The target is an rRNA small subunit methyltransferase F RNA-binding PUA-like domain-containing protein from Archaea.

Target sequence: MNVLNILNSREKKNIGRLLEGQFGCKGVLEYEFFMNSKNRIFLLSKDAGKIDMEELRVNSLGMYFGEINDRELRLSIEGSQLIGPLAKKNVLELDDEQAARWMAGEDFEVETGLKGFALIKNREDFMGCGKIAGKKLLNHVPKERRA

Starting binder, a minibinder of 94 residues: EELLDAVVEPGGPRKRRELDGKTYELAPAPTVVYAKVDPAAFDSDDPPERAASLIGKTLDAEVDGRPRRVRVSAVGVGPDQIVLFLTLDTPYRR

This is the structural model for those sequences.
Amino acid sequence: MNVLNILNSREKKNIGRLLEGQFGCKGVLEYEFFMNSKNRIFLLSKDAGKIDMEELRVNSLGMYFGEINDRELRLSIEGSQLIGPLAKKNVLELDDEQAARWMAGEDFEVETGLKGFALIKNREDFMGCGKIAGKKLLNHVPKERRA
Amino acid sequence: EELLDAVVEPGGPRKRRELDGKTYELAPAPTVVYAKVDPAAFDSDDPPERAASLIGKTLDAEVDGRPRRVRVSAVGVGPDQIVLFLTLDTPYRR
């Protein structure tokens, strides 16, 4: 059933702790956080913006931010774009060839001292969150987001 | 009987990248329609359950100052607020 919990201040602080621990981010995100039974987090802003598009498709749940457990937060592509500019660590920069492989859904080897979840960056753009296990970058780009 | 006062949150700017001749959507930010409801407005001993019972139902709402029929697609529940997530039967236009 599509019933989500609105996160309270304690739960938001836990997300902040994970973001700080994983990516060195500080500060408060000005969003409402909703979490479903599969621990996926969605963001809703309070901004009643203006629409200049001729037609829009309405999404029922807001921006998918990431998936959480007690130890780790795996950001979505959109989540990485929100968090990435604030990150102080665990950012893995890919060249253009590697970024193409990443967006195509490939796992591949990388030379890095990073471990755990890393924000994937190419040029000025953040492209999601990958898990580094040994020398391998594990891909989490959803199938529907690959070309 | 009371019209829901719905808010439209437009999606953020689209961001696309071209890599190896292909275009990828990095920020296909969704547009969201929602209404915040005070739990007390449900006049129920269990407002979250009452709100959940609305999932799938069509209601009348005011969206950007215009009457519209909307469908409740999901609800968010918390101690101080309930949020109804809404979909429209027709494309939204200003």
């Amino acid at each position: 059933m599509n019933v989500l919990n609105i996160l309270n201040s304690r739960e938001k602080k836990n997300i902040g702790r994970l973001l700080e621990g994983q990516f060195g981010c500080k500060g408060v995100l000005e969003y409402e956080f909703f979490m479903n039974s599969k621990n996926r987090i969605f963001l809703l802003s309070k901004d009643a913006g203006k629409i200049d598009m001729e037609e829009l498709r309405v999404n029922s749940l807001g921006m998918y931010f990431g998936e959480i457990n007690d130890r780790e937060l795996r950001l979505s592509i959109e989540g990485s774009q929100l968090i990435g500019p604030l990150a102080k660590k665990n950012v893995l920069e890919l060249d253009d060839e590697q970024a193409a492989r990443w967006m195509a859904g490939e796992d591949f080897e990388v030379e890095t001292g990073l471990k755990g979840f890393a924000l994937i960056k190419n040029r000025e753009d953040f492209m999601g969150c990958g898990k580094i296990a040994g020398k391998k970058l594990l891909n989490h780009v959803p199938k529907e987001r690959r070309a | 009987e009371e019209l829901l006062d719905a808010v439209v949150e437009p999606g953020g700017p689209r961001k696309r990248r071209e890599l190896d001749g292909k275009t990828y959507e990095l920020a296909p930010a969704p547009t969201v329609v929602y209404a915040k409801v005070d739990p007390a407005a449900f006049d129920s001993d269990d407002p979250p359950e009452r709100a959940a019972s609305l999932i799938g139902k069509t209601l009348d709402a005011e969206v950007d100052g215009r009457p519209r029929r909307v469908r409740v697609s999901a609800v968010g529940v918390g101690p101080d607020q309930i949020v109804l997530f809404l979909t429209l039967d027709t494309p939204y236009r200003r």

Every structure and every binding effect described here is a computational prediction; no experimental measurement was used.

## Variant 1: V77F + R93V + R94Y

Against the parent, here the starting binder, V77F + R93V + R94Y is predicted to leave a poorer binder. Val77 lies in the binder's strand 6, where it rests against the target's Val3 and pairs through its backbone with Leu4 and Ile6. Phe77 keeps that pairing and reaches Leu4 as well. In the C-terminal loop, Arg93 only skims the target's Glu54 and Arg94 has no lasting contact; their replacements find none either. Losing two positive charges close to an acidic residue may contribute, but the three mutations cannot be separated. The parent stays as it was.

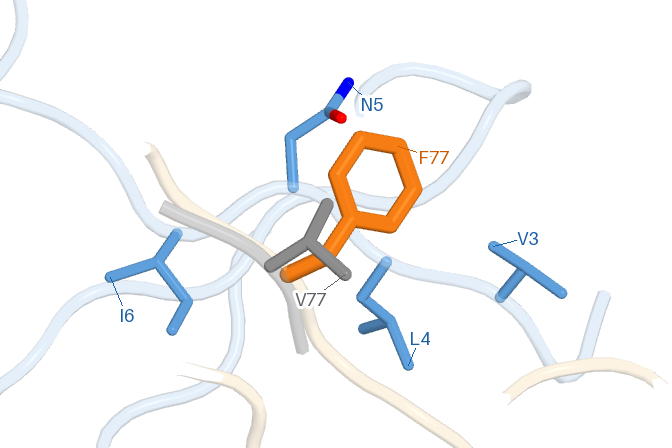
V77F in close-up, with the old side chain in gray, the new one in orange and the target's Val3, Leu4, Asn5 and Ile6 in blue. Throughout, dashed lines are the polar contacts of just the one model drawn; the text counts only contacts that most of the models share.

## Variant 2: V32T + T87S

The affinity conferred by V32T + T87S is predicted to exceed that of the parent. Val32, in the binder's strand 4, sits against the target's Leu44 and Gly62. Thr32 holds both contacts, and its side chain adds hydrogen bonds to the backbone of Asn59 and Gly62. Thr87, in strand 7, grazes the target's Ser60, a touch that Ser87 loses. The likely reason for the gain is that threonine is close to valine in size but carries a hydroxyl that can satisfy polar backbone groups. Still, the two mutations arrived together. Both are carried forward in the new parent.

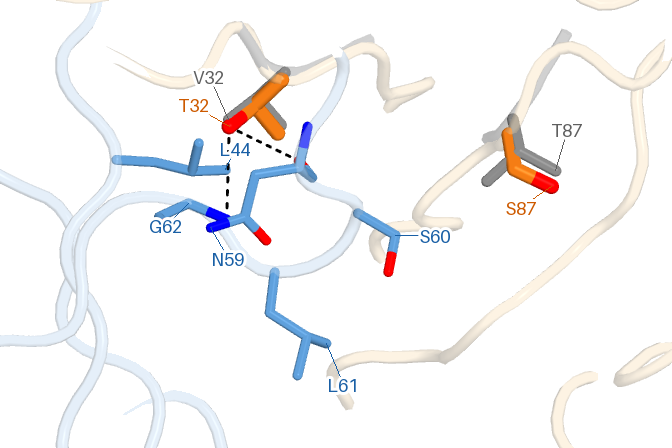
V32T and T87S beside the target's Leu44, Asn59, Ser60, Leu61 and Gly62.

## Variant 3: E9D

Predicted effect on affinity, E9D: none. Glu9 is in the binder's strand 1, lying against the target's Leu44 and Ser45 and hydrogen-bonding to both the side chain and the backbone of Ser45. The shorter Asp9 keeps only the bond to the Ser45 backbone. Elsewhere, the binder's Ser87 settles against the target's Asn59. Aspartate preserves the negative charge and one hydrogen bond, which may be most of what this position supplies. The parent is unchanged.

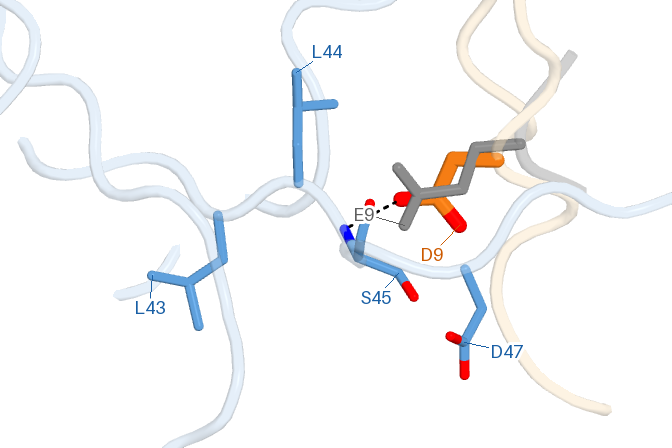
E9D beside the target's Leu43, Leu44, Ser45 and Asp47.

## Variant 4: T31P

The model says T31P strengthens the interface with the target. Thr31 sits in the loop leading into the binder's strand 4, touching the target's Leu56 and pairing backbone to backbone with Asn59. Pro31 gives up both and leans on Ile51 instead, while the binder's Phe85 loses its contact with Leu44. Counting contacts would not predict a gain. One possible explanation is proline's rigidity, which could hold the loop in a shape suited to binding. T31P joins the parent.

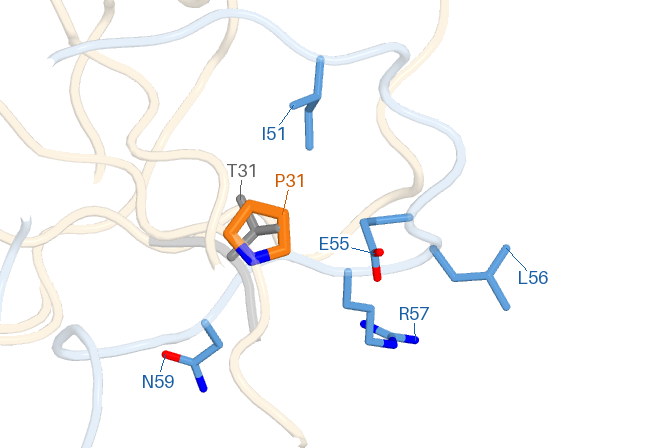
T31P beside the target's Ile51, Glu55, Leu56, Arg57 and Asn59.

## Variant 5: G76A + P91D

Against the parent, G76A + P91D is predicted to leave the binder essentially unchanged. Gly76, in the binder's strand 6, brushes the target's Leu4, Ile6 and Phe34; Ala76 makes fuller contact with all three. Pro91, in the C-terminal loop, rests on the target's Leu56, and Asp91 does not. Nearby, Val77 loses Val3, Gln81 loses its hydrogen bond to Glu32, and Val83 loses Phe34. The small nonpolar gain at position 76 may be offset by these losses. The parent stays.

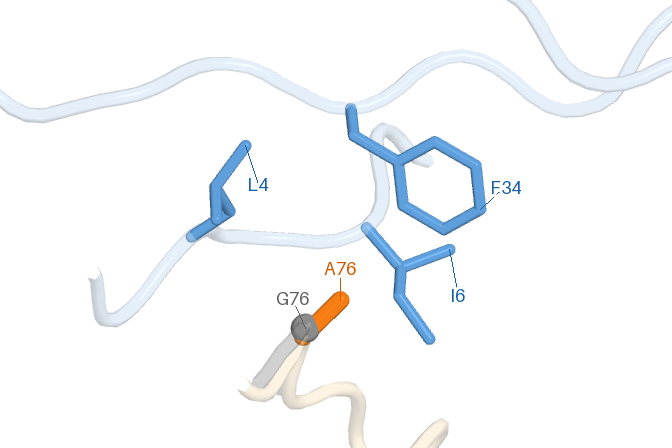
G76A beside the target's Leu4, Ile6 and Phe34.

## Variant 6: P10W

The affinity conferred by P10W is predicted to trail that of the parent by a wide margin. Pro10 is in a loop just after the binder's strand 1, against the target's Gly49 and Ile51. Trp10 retains only Ile51. Next door, Val7 loses Ala48 and Val8 loses its backbone pairing with Gly49, though Phe85 picks up Leu44. Tryptophan is far larger than proline, and its bulk probably disturbs how strand 1 lies along the target. The parent is kept.

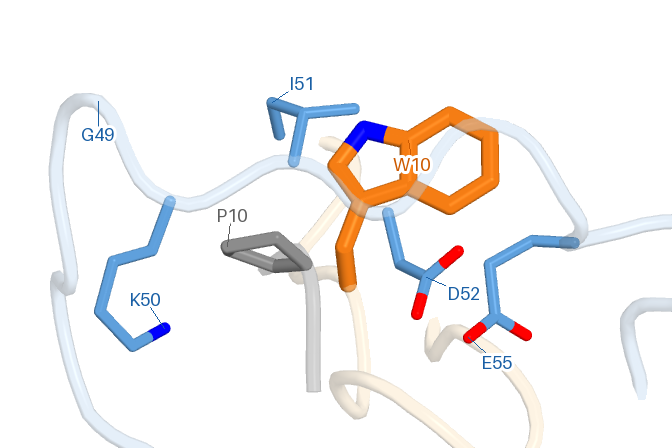
P10W beside the target's Gly49, Lys50, Ile51, Asp52 and Glu55.

## Variant 7: P31I

Predicted effect on affinity, P31I: detrimental. Pro31 touches the target's Ile51. Ile31 leaves it for Val58 and pairs through its backbone with Arg57 and Asn59. The binder's Pro30, Ser73 and Phe85 also gain contacts, with Asn59, the Ser60 backbone and Leu44 respectively. Against that, Val7 loses Ala48, Val8 loses its pairing with Gly49, and Thr32 loses its hydrogen bond to the Gly62 backbone. Isoleucine lacks proline's rigidity, which may again be what counts, since restoring backbone pairing here does not help. The parent keeps Pro31.

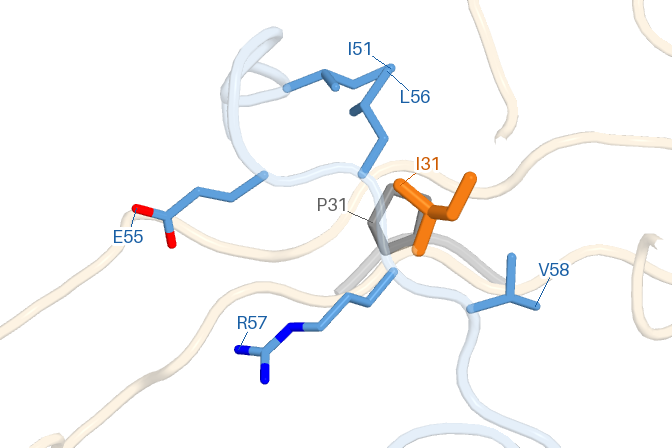
P31I beside the target's Ile51, Glu55, Leu56, Arg57 and Val58.

## Variant 8: L88Q

The model says L88Q leaves the interface with the target intact. Leu88 is in the loop after the binder's strand 7, resting on the target's Val58. Gln88 drops that contact and merely skims Leu56. On the target's Met53, the binder's Arg68 arrives as Tyr92 departs. Swapping a nonpolar side chain for a polar one costs little in the prediction, so the single contact with Val58 probably carries little weight. The parent does not change.

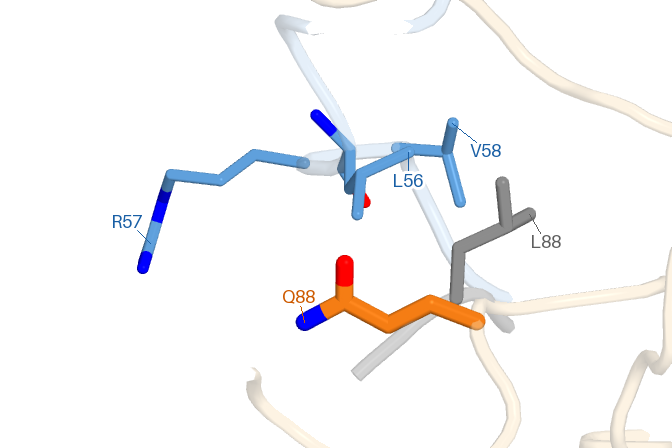
L88Q beside the target's Leu56, Arg57 and Val58.

## Variant 9: L26D + F85I

Against the parent, L26D + F85I is predicted to leave a far poorer binder. Leu26, in the binder's strand 3, nestles among the target's Ile77, Met103, Asp125 and Met127, and its backbone hydrogen-bonds to Gln81. Phe85, in strand 7, lies against Phe34 and Leu61. The model cannot place this variant reliably on the target, so no new contacts can be read. A negative charge set among nonpolar side chains and close to the acidic Asp125 is a plausible cause, though the share due to F85I is unknown. The parent remains.

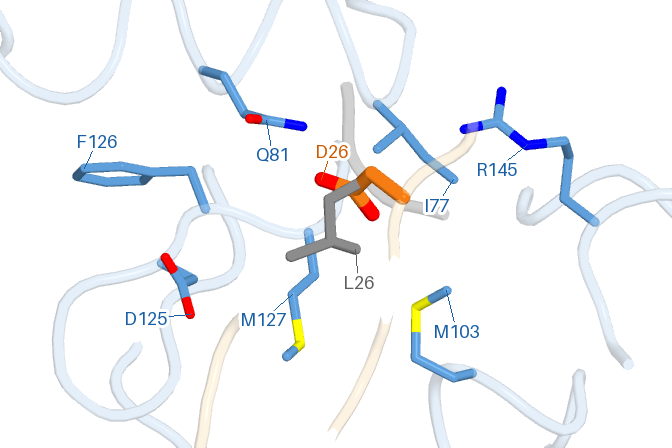
L26D laid onto the earlier design's pose, beside the target's Ile77, Gln81, Met103, Asp125, Phe126, Met127 and Arg145.

## Variant 10: I55Y + Y92V

The affinity conferred by I55Y + Y92V is predicted to roughly equal that of the parent. Ile55, in a binder loop, touches the target's Asn2; the larger Tyr55 reaches Met1 too. Tyr92, in the C-terminal loop, rests on Met53, whereas Val92 only grazes Glu54. Val83 gains Ile6, while Val75 and Val77 both lose Val3. The wider reach of one aromatic ring may make up for the loss of the other, but the pair cannot show this. The parent stands.

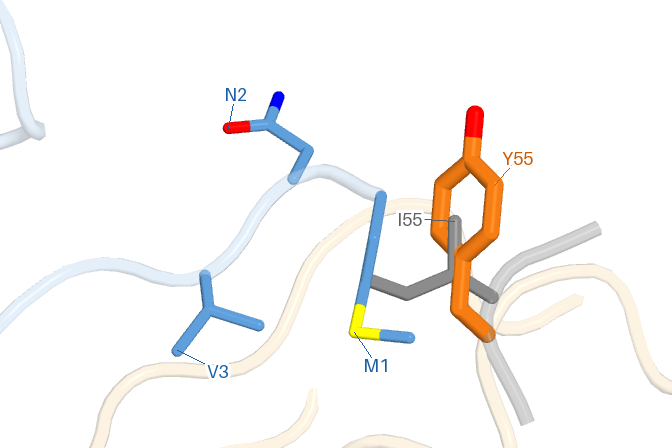
I55Y beside the target's Met1, Asn2 and Val3.

## Variant 11: R17H + G76L + Y92F

Predicted effect on affinity, R17H + G76L + Y92F: strongly detrimental. Arg17, in the binder's strand 2, forms a salt bridge with the target's Asp125 and hydrogen-bonds to Asn122, side chain and backbone. His17 still hydrogen-bonds to Asn122 and Asp125, but the salt bridge is gone. Leu76 fills in against Leu4, Asn5, Ile6 and Phe34, and Phe92 trades Met53 for Glu54, Leu56 and Val58. Val7 loses Ala48, Val8 its pairing with Gly49, and Leu19 swaps Met127 for Asp96. Histidine is mostly uncharged at neutral pH, so weaker attraction to Asp125 may matter, but no single mutation can be blamed. The parent is retained.

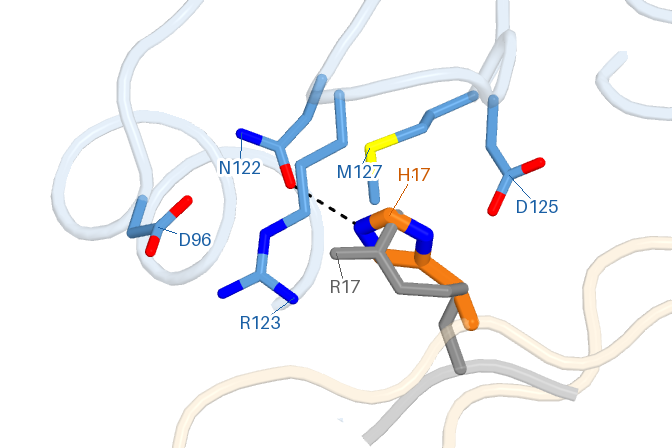
R17H beside the target's Asp96, Asn122, Arg123, Asp125 and Met127.

## Variant 12: T32V

The model says T32V weakens the interface with the target. Thr32 touches the target's Leu44, Ser60 and Gly62, and its side chain hydrogen-bonds to the Gly62 backbone. Val32 keeps the contacts and adds Leu61, but cannot make the hydrogen bond. Val8 also gives up its pairing with Gly49 and gains Met53. This variant tests position 32 alone, and the missing hydroxyl is the likeliest reason for the loss. It supports a real share for threonine in the gain seen with V32T + T87S. The parent keeps Thr32.

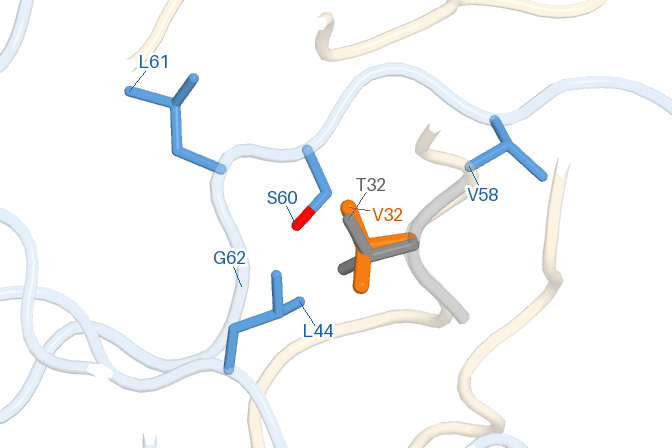
T32V beside the target's Leu44, Val58, Ser60, Leu61 and Gly62.

## Variant 13: A27E

Against the parent, A27E is predicted to leave a poorer binder. Ala27, in the binder's strand 3, lies at the margin of the interface, just brushing the target's Gln81. Glu27 skims Glu78, Gln81 and Arg145 without settling on any of them. Meanwhile Arg17 and Leu19 both lose Met127, and Tyr24 loses Arg146. Repulsion from Glu78 may outweigh any attraction to Arg145. The parent stays the same.

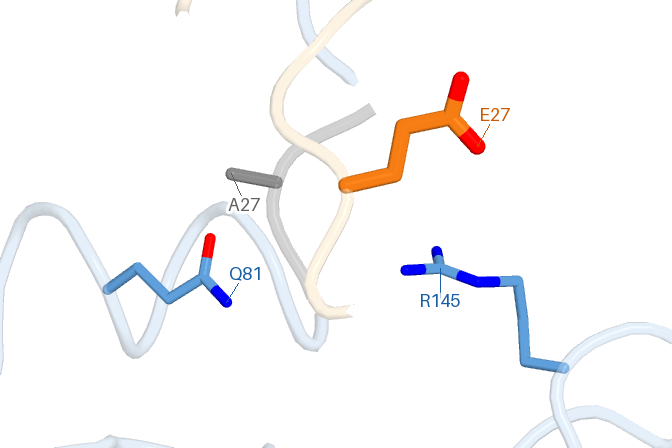
A27E beside the target's Gln81 and Arg145.

## Variant 14: I55S + V75L + G76F

The affinity conferred by I55S + V75L + G76F is predicted to fall far behind that of the parent. Ile55 touches the target's Asn2. In strand 6, Val75 pairs through its backbone with Asn2 and Leu4 and rests on Val3, while Gly76 brushes Leu4, Ile6 and Phe34. The variant's position on the target is too uncertain to give new contacts. Added bulk at two neighboring positions may crowd the strand pairing, but the three mutations are not separated. The parent is unaltered.

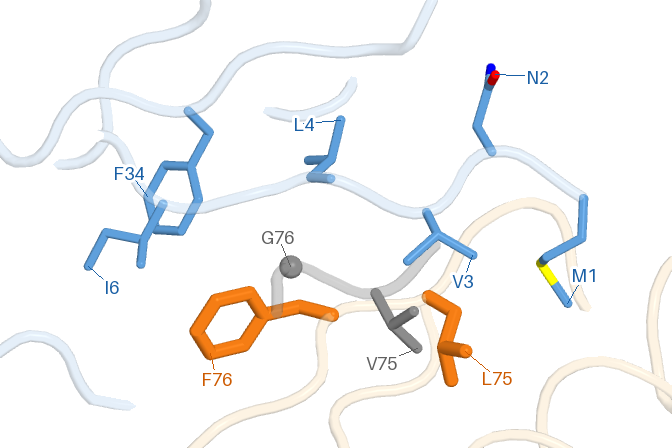
V75L and G76F beside the target's Met1, Asn2, Val3, Leu4, Ile6 and Phe34.

## Variant 15: L26R + Q81K + T90W

Predicted effect on affinity, L26R + Q81K + T90W: strongly detrimental. Leu26 sits among the target's Ile77, Met103, Asp125 and Met127. Gln81, in the binder's strand 7, lies against Ile6 and hydrogen-bonds to Glu32, and Thr90 has no lasting contact. Once more the model gives no trustworthy placement, so the new side chains cannot be interpreted. A charged arginine in Leu26's largely nonpolar surroundings is the plainest suspect, though not an isolated one. The parent holds.

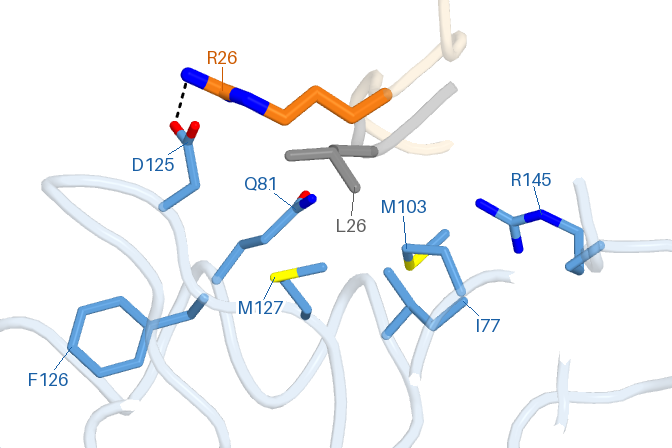
L26R beside the target's Ile77, Gln81, Met103, Asp125, Phe126, Met127 and Arg145.

## Variant 16: P30I + Q81R + Y92W

The model says P30I + Q81R + Y92W strengthens the interface with the target. Pro30, in the loop before strand 4, has no lasting contact, and Ile30 just grazes the target's Ser60. Arg81 keeps Gln81's contact with Ile6 and replaces its hydrogen bond to Glu32 with a salt bridge. Trp92 holds Met53, adds Ile51, and hydrogen-bonds through its side chain to the Met53 backbone. Thr32 gains Leu61, and Asp64 gains a hydrogen bond to the Ile51 backbone. Opposite charges at Arg81 and Glu32 may help, as may the larger aromatic at 92; the credit cannot be divided. All three mutations enter the new parent.

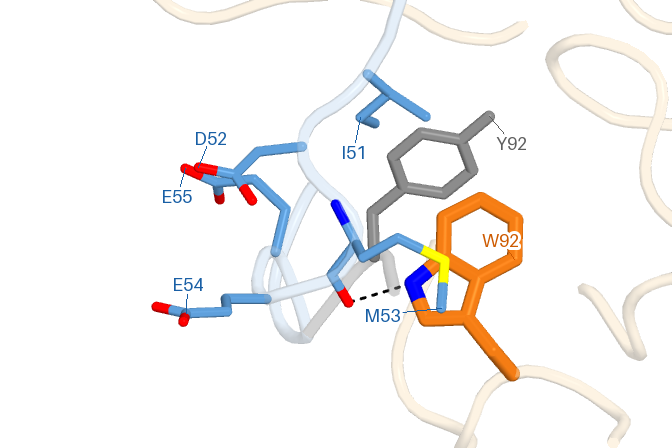
Y92W, with the old binder laid onto the new pose, beside the target's Ile51, Asp52, Met53, Glu54 and Glu55.

## Variant 17: E25Y + P28L

Against the parent, E25Y + P28L is predicted to leave a poorer binder. Glu25, in the binder's strand 3, hydrogen-bonds through its backbone to the target's Arg145, and Tyr25 does the same. Pro28, in the loop that follows, rests on Glu78; Leu28 shifts to Arg145. Pro10 gains Gly49. These contacts explain little. Removing Glu25's negative charge near Arg145 may cost some attraction, but that is only an inference. The parent is not replaced.

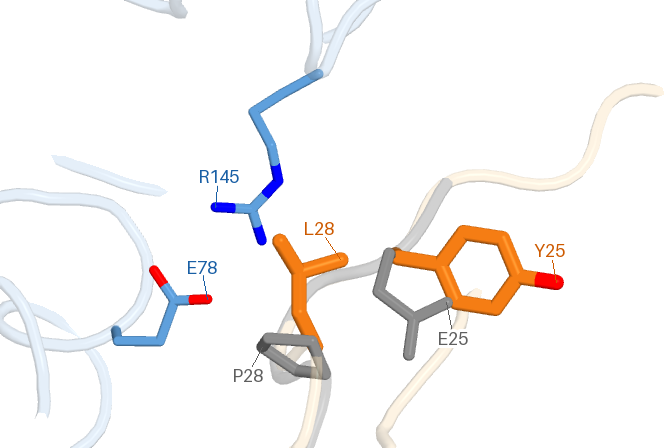
E25Y and P28L beside the target's Glu78 and Arg145.

## The final design

The best design overall is the parent set by P30I + Q81R + Y92W, which also carries V32T, T87S and T31P. It is predicted to bind far better than the starting binder.

Final sequence: EELLDAVVEPGGPRKRRELDGKTYELAPAIPTVYAKVDPAAFDSDDPPERAASLIGKTLDAEVDGRPRRVRVSAVGVGPDRIVLFLSLDTPWRR

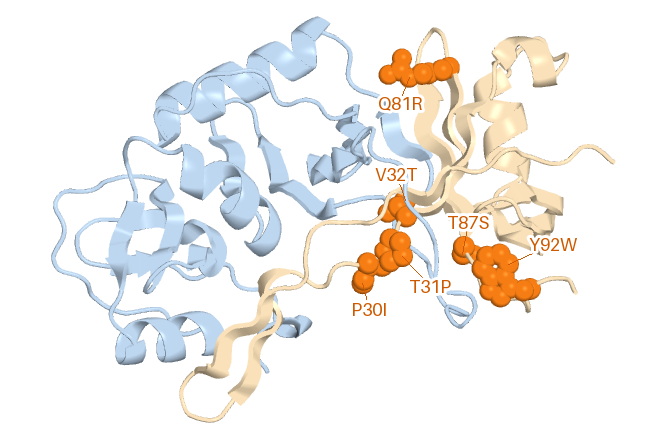
The whole final complex, with the target in pale blue, the binder in pale orange and the side chains that differ from the start as orange spheres.

## What this target wants from a binder

The predictions favor a nonpolar side chain at binder position 26, facing the target's Ile77, Met103 and Met127. Both variants that put a charge there fare far worse, although each carried other mutations. Position 32 favors threonine, small enough for its site and able to hydrogen-bond to the Gly62 backbone; this is the best-supported lesson, because T32V tests it alone. Position 31 favors proline over both threonine and isoleucine, probably for its rigidity.

Charge should match the target's acidic spots. Arg17 opposite Asp125 and Arg81 opposite Glu32 both suit this idea, but neither was tested alone. At position 92, tryptophan belongs to a favorable set, while valine was tolerated in another, so its own value is uncertain.

Position 10 favors the compact proline over tryptophan. Position 76 tolerates alanine, while the variants with leucine or phenylalanine there do much worse in company with other mutations, so bulk in strand 6 is best added cautiously. A negative charge at position 27, near Glu78, is best avoided. Positions 9 and 88 appear forgiving: a shorter acid at 9 and a polar side chain at 88 change little in the predictions.